# Shaping a minibinder against a SnoaL-like protein

An arginine projects from one of the target's helices, offering both a positive charge to pair with and a long stem to lean against. The target is a SnoaL-like domain-containing protein from unclassified Candidatus Saccharibacteria, and the binder was a helical design of 82 residues. All structures and outcomes here came from computation, and none was measured in the laboratory.

Target sequence: MSSNGKFDIKNLKRAWESGDVSQLMANYAEGFKQTEMDASTPPSNPRLRTRQQFADVVESGLARGAKMTLSNLVPGQKQAAYGFSCLMPSGVKMVGNTILELKNGKIIKDTTVQVLDK

Starting binder: MLTKKNEKKLKKLLKKRYKELNGEKSKEAEKLIDEMVKELAKAKTKKERDKIYNKYERIFAKKGLYPHVIFFAHSFLSKVFK

In silico complex, binder last:
């Protein structure tokens, strides 16, 4: 539970798993940036997303019916982390880990490494 | 069925979104997008379109490509075929 601007990773998990895009994005700061790495975009050339680009892919995926499950929650005040799986309606599954940077109770940066689980 | 105008729009949109989401263009992904949109243009029902989304999500995943681009095809066509 968030307490007056403190970050609560359990709330983030609930937001992701409920699929409420507005509730989810409220956790992300205006200047938020995501760095995402996988087999097609390795650490030497990662995907970089603005807050709006991140929101767009999240909204489209949830509307398609993709399901996020967060696990291995690591709470913190300056950083936090979680593992995740994302199951698409086709059965395609992504699994990964995310490290979050926090400022003023909001996520300012997301660093994600993920793999496809065929 | 999808009009020729919307078919063209969808192909352009998906190639643009793939580059934005993946970070660079992919000739292989663009070819698959063309093939998927051709199938989607013939689809008459949501059920038929859902099968096509599922098919191409799996194809993209198997080839190590970024399957999330299919979400934007679903988004576009959901607006067109409310």

That arginine, the target's Arg64, lay beside the binder's helices 3 and 4, while helix 1 faced a part of the site containing the target's Arg47 and Arg49. Each round altered the working design, meaning the best binder so far, and was compared with it.

## Helices 3 and 4 around Met88

Introducing E57K into helix 3 sharply decreased the binder's predicted affinity. The binder's Glu57 had formed a salt bridge with the target's Arg64, rested against Met88 and Ser90, and hydrogen-bonded to Ser90. The lysine variant could not be placed reliably on the target, so its contacts were unknown. Putting a positive charge beside an arginine probably turned attraction into repulsion. Glutamate stayed.

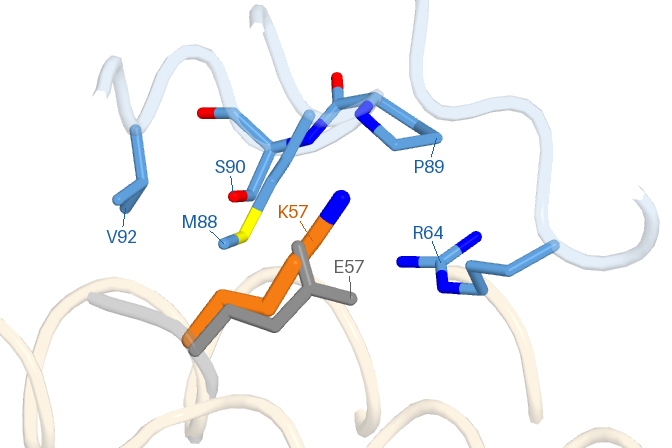
E57K, overlaid on the earlier design's pose near Arg64, Met88 and Ser90, with the old side chain gray, the new one orange and target residues blue. These views use one predicted model apiece and draw its polar contacts as dashes; a bond that most other predictions lack is treated as absent in the text.

The next round paired H68Q and F81L in helix 4, and the computed call was no difference. The binder's His68 had touched the target's Val57 and Met88, whereas glutamine touched Met88 and Met94, apparently an even trade. Neither residue at binder position 81 held a lasting contact. The pair was set aside.

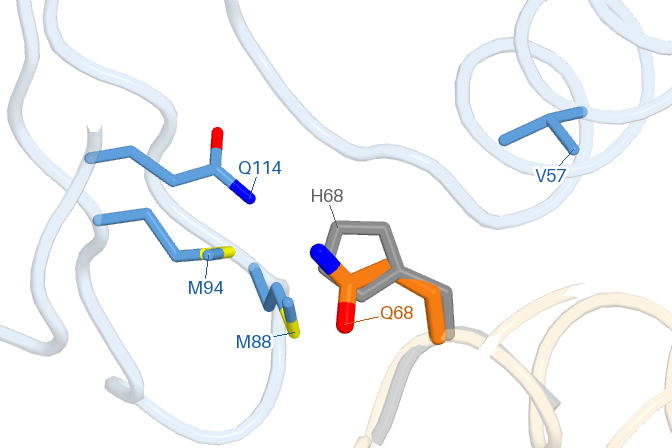
H68Q beside the target's Val57, Met88 and Met94.

## The strand and loop side of the site

After N22Q in helix 1 and K62E in helix 3, the binder showed a predicted gain in affinity. Its Asn22 had only grazed the target's Ser40, Thr41 and Arg47. Glutamine, longer by one carbon, hydrogen-bonded to Ser40, including its backbone, and to Arg47. Binder position 62 had no stable contact before or after. Extra reach was a plausible explanation, though the changes were never tested apart. Both entered the working design.

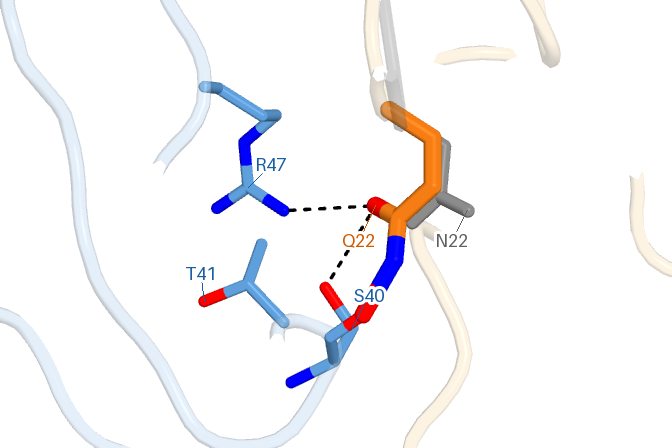
N22Q with the target's Ser40, Thr41 and Arg47.

G64A, in the loop between the binder's helices 3 and 4, was expected to leave binding unchanged. Glycine and alanine alike only brushed the target's Ala39 and Ser40, so the added methyl group seemed to find little to do. Glycine was retained.

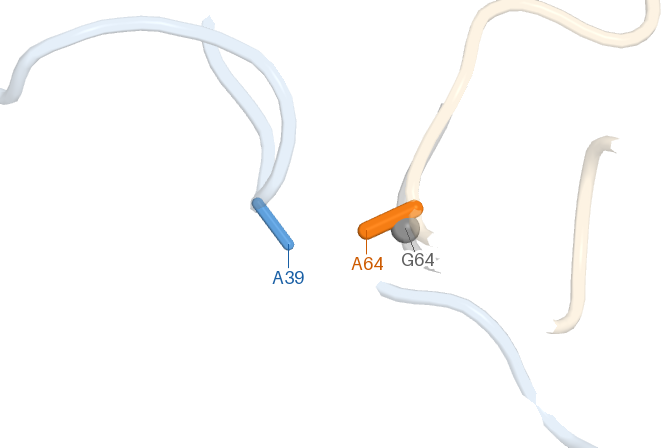
G64A near the target's Ala39.

L21E in helix 1 produced tighter modelled binding than the working design. The binder's Leu21 had made a hydrophobic contact with the target's Val57. Glutamate instead formed a salt bridge with Arg49, lay along Arg47 and made a backbone hydrogen bond with it. Although the binder's Phe72 lost touch with the target's Asp56, an acid apparently suited this arginine-rich patch better than leucine had. The change was carried forward.

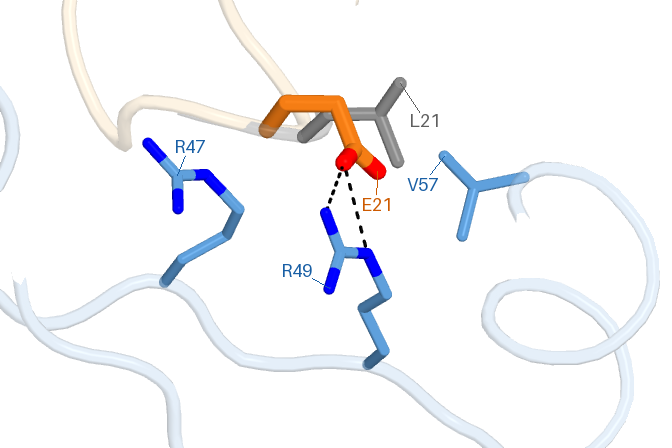
L21E among the target's Arg47, Arg49 and Val57.

With R58I in helix 3, the modelled complex seemed just as tightly bound. The binder's Arg58 had hydrogen-bonded to the backbone of the target's Ser90, and isoleucine simply rested against that residue. This suggested that the hydrogen bond was replaceable, but arginine remained.

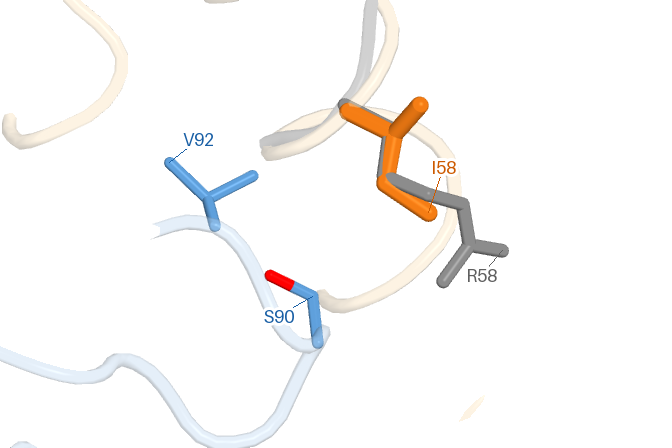
R58I next to the target's Ser90 and Val92.

Introducing E21N in helix 1 together with L65I in the loop before helix 4 lowered predicted affinity. Asn21 still touched the target's Arg47 and hydrogen-bonded to Arg49, but the salt bridge and backbone hydrogen bond were gone. The binder's Tyr66 also lost its bond to Arg49, while either residue at position 65 merely skimmed the target's Ser40. The missing charge was the likelier cause, though it was not isolated. Neither change was kept.

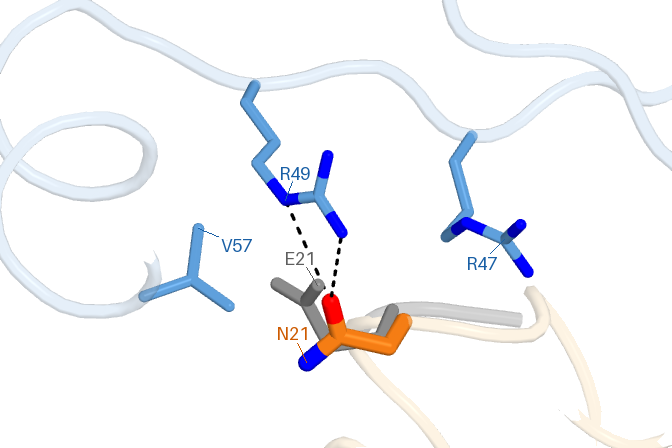
E21N facing the target's Arg47 and Arg49.

For E21K in helix 1 with N54S in helix 3, the computed call was much worse. Lys21 preserved the contacts with the target's Arg47 but brought a positive charge close to Arg49. Ser54, like the asparagine before it, hydrogen-bonded to the target's Arg64 and touched Ser90. Repulsion at binder position 21 would fit the earlier rounds there, although a contribution from serine could not be excluded. Both were discarded.

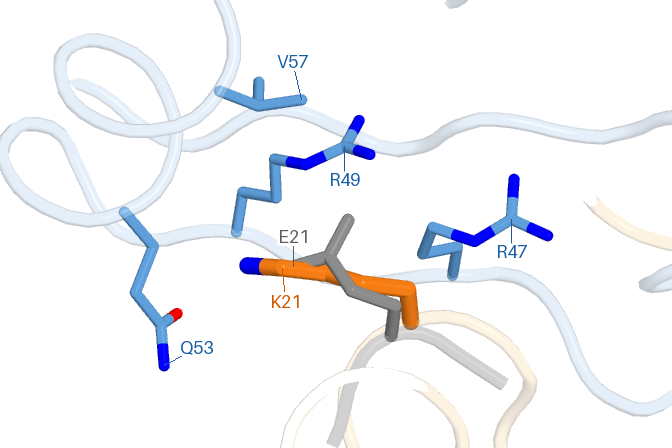
E21K near the target's Arg47 and Arg49.

## The target's helix and the surface beside it

After R17K in helix 1 and A61F in helix 3, the binder showed a large predicted loss in affinity. Its Arg17 had formed a salt bridge with the target's Asp56, which lysine hardly reached. Phe61 met the target's Val92 and Leu116 just as alanine had, but with far more bulk to accommodate. The lost bridge, crowding or both could have been responsible, and the pair was dropped.

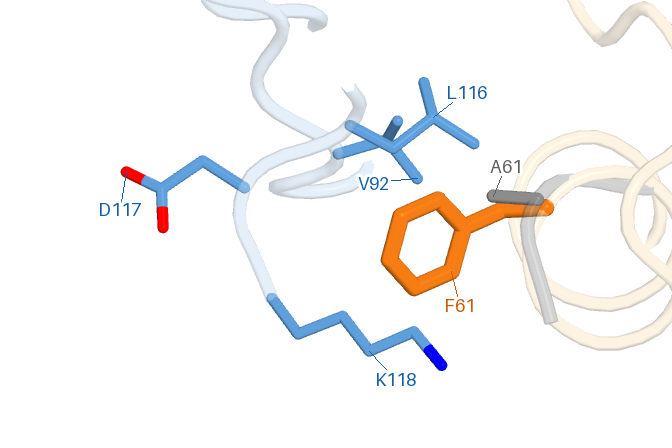
A61F against the target's Val92 and Leu116.

E57D in helix 3 was expected to weaken binding. Aspartate kept the hydrogen bond to the target's Ser90 and touched Val92, but gave up the Arg64 salt bridge and the Met88 contact. The binder's Asp50 paired with Arg64 instead, while its Pro67 lost contact with Met88. Negative charge alone seemed insufficient without glutamate's length, so Glu57 stayed.

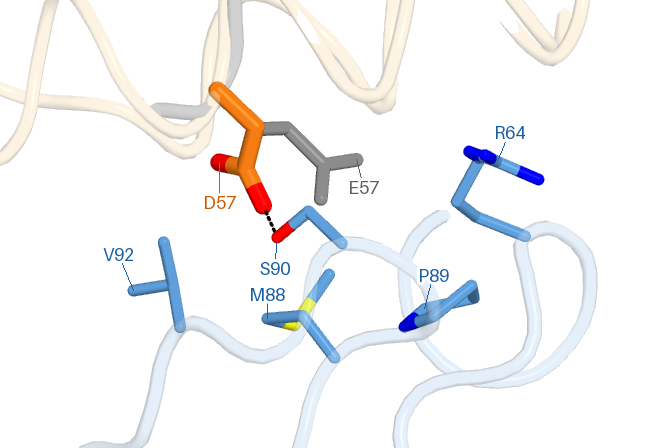
E57D with the target's Arg64, Met88, Ser90 and Val92.

E24Q, in the loop after helix 1, combined with F71E in helix 4 to produce far looser modelled binding. Binder position 24 lost only a faint contact with the target's Asn45. The binder's Phe71 had covered the target's Ser60, Gly61, Arg64 and Met88. Glutamate gained a salt bridge with Arg64 and hydrogen bonds to Ser60 and the Gly61 backbone, but left Met88, and neighbouring binder residues lost packing too. Burying a charge is costly, and the new bonds probably could not replace the ring's broad nonpolar surface. That remained an inference from a paired change, which was not adopted.

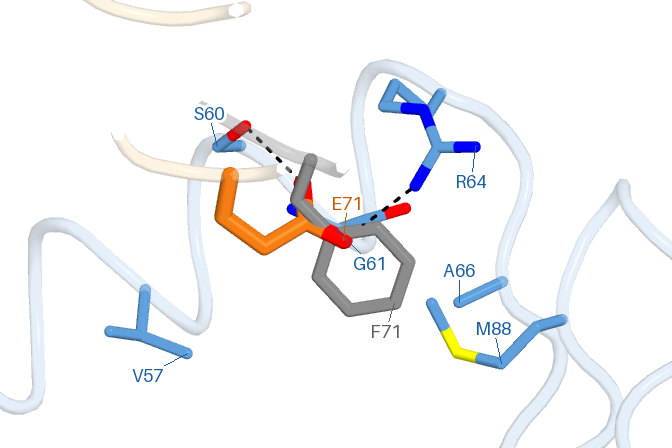
F71E beside the target's Ser60, Gly61, Arg64 and Met88.

With D50N in helix 3, the predicted complex seemed as tightly bound as before. Both aspartate and asparagine sat at the fringe of the target's Arg64. With the binder's Glu57 already supplying a salt bridge, this charge appeared dispensable. The working design kept Asp50.

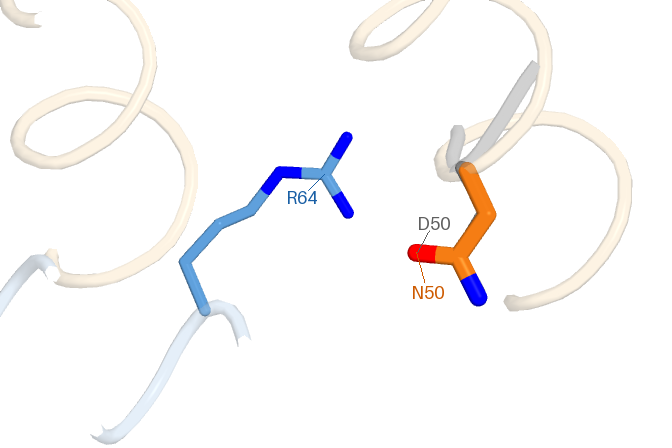
D50N near the target's Arg64.

Introducing G64Y in the loop and S75Y in helix 4 left the binder's computed affinity about the same. Both positions had been marginal to the interface. Tyr64 made a backbone hydrogen bond with the target's Ser40, while Tyr75 hydrogen-bonded to Glu59 and lay across Glu59, Ser60 and Ala63. However, the binder's Ala61, Tyr66 and His68 lost contacts with the target's Leu116, Arg49 and Met88, respectively. Gains at the rim may have been offset by losses further in, and neither tyrosine was kept.

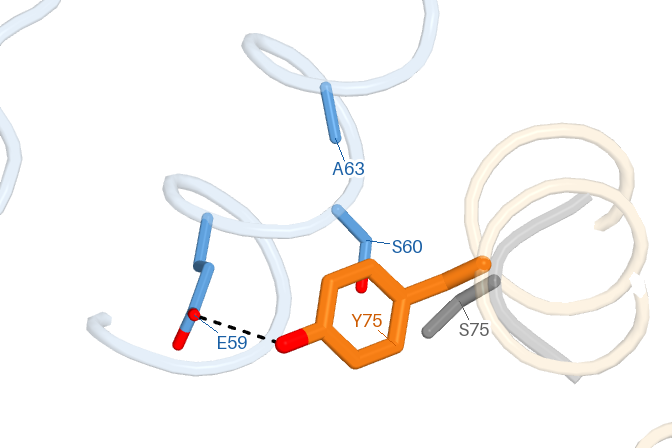
S75Y over the target's Glu59, Ser60 and Ala63.

For I70V in helix 4, the computed call was no difference. Isoleucine had scarcely reached the target's Arg64, and the smaller valine made no persistent contact, so there was probably little to lose. Isoleucine remained.

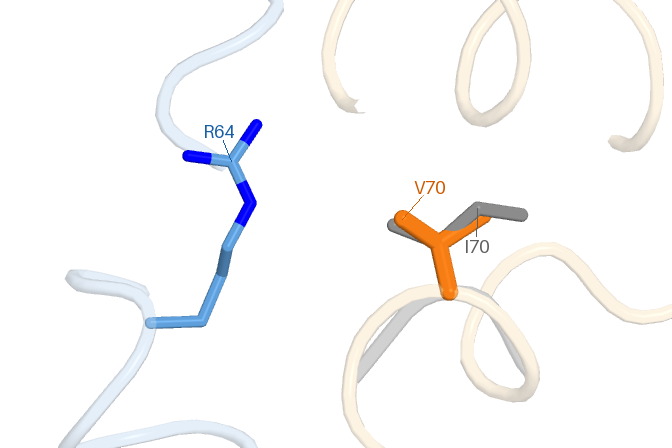
I70V near the target's Arg64.

After E57S in helix 3, the binder showed a predicted loss in affinity. Serine retained only the hydrogen bond to the target's Ser90, and the binder's Asp50 again took over the Arg64 salt bridge. As with aspartate, that substitute apparently could not match a glutamate spanning Arg64, Met88 and Ser90. Glu57 was retained.

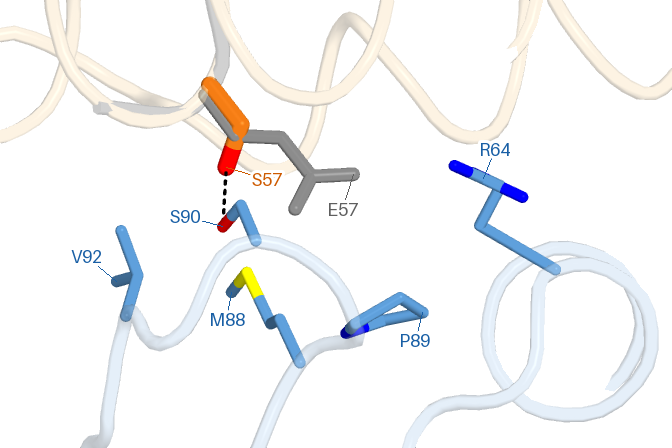
E57S with the target's Arg64, Met88 and Ser90.

## Helix 4 and its leading loop

Y66P, in the loop just before helix 4, was expected to strengthen binding. The binder's Tyr66 had leaned on the target's Arg47 and hydrogen-bonded to Arg49, whereas proline only brushed Ser40 and Arg47. The gains appeared nearby: the binder's Glu21 added a salt bridge with Arg47, its Pro67 reached the target's Val92, and its His68 exchanged Met88 for Arg47. Removing the large ring may have let these neighbours settle closer, and proline may also have stiffened the loop. It joined the working design.

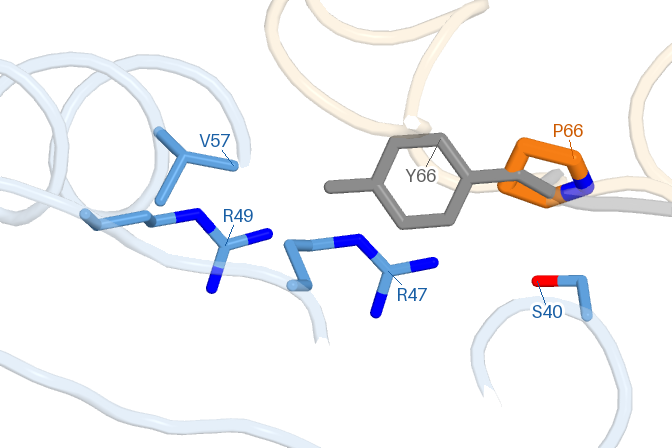
Y66P near the target's Ser40, Arg47 and Arg49.

F72W in helix 4 produced looser modelled binding than the working design. The binder's Phe72 had sat against the target's Val57 and Ser60, which tryptophan only grazed. The binder also lost Glu21's backbone hydrogen bond to Arg47, Asn54's bond to the Ser90 backbone and Pro67's contact with Val92. The larger ring probably fitted poorly and shifted the interface, so phenylalanine stayed.

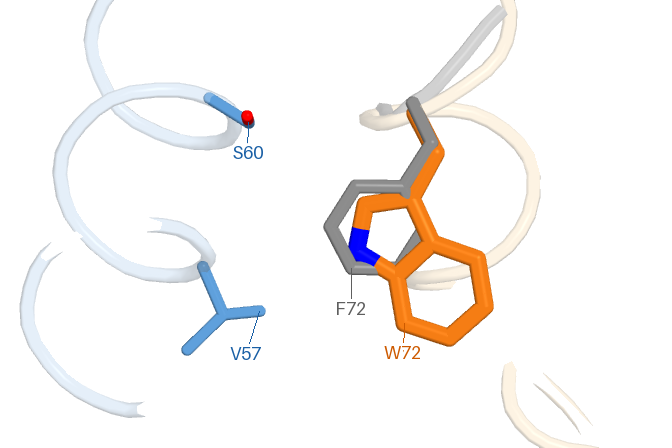
F72W beside the target's Val57 and Ser60.

## What the target wants from a binder

The best design overall carried L21E, N22Q, K62E and Y66P. It was predicted to bind far better than the starting binder, with a confidently modelled interface.

Final binder: MLTKKNEKKLKKLLKKRYKEEQGEKSKEAEKLIDEMVKELAKAKTKKERDKIYNKYERIFAEKGLPPHVIFFAHSFLSKVFK

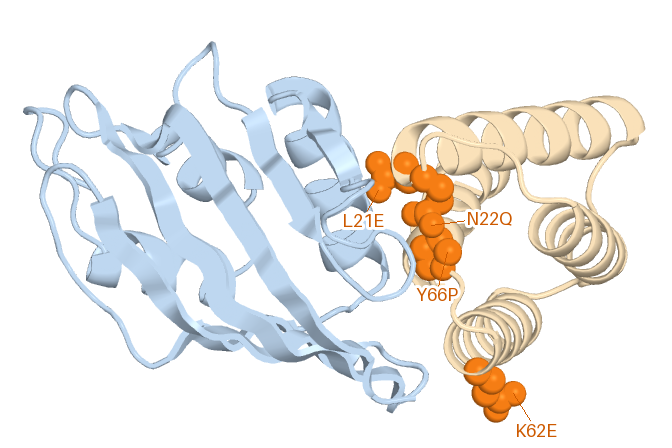
The whole final complex, with the target pale blue, the binder pale orange and the side chains that differ from the start shown as orange spheres.

The predictions favor meeting the target's arginines with acids long enough to reach them. The binder's Glu57 served Arg64 while also touching Met88 and Ser90, and its Glu21 served Arg47 and Arg49. Nearby, the models favor proline at binder position 66 and, on the evidence of a paired change, a long hydrogen-bonding glutamine at 22.

Along the target's helix, the predictions favor phenylalanine at binder position 72 and probably at 71. A small alanine at binder position 61, facing the target's Val92 and Leu116, was the safer choice, although its replacement was never tested alone. Binder positions 50, 58, 64 and 70 tolerated the alternatives tried without a predicted gain.

The models argue against positive charge at binder positions 57 and 21, shorter side chains at either, and tryptophan at 72. They also suggest caution in trading the ring at 71 for a charge, however attractive the new polar bonds look.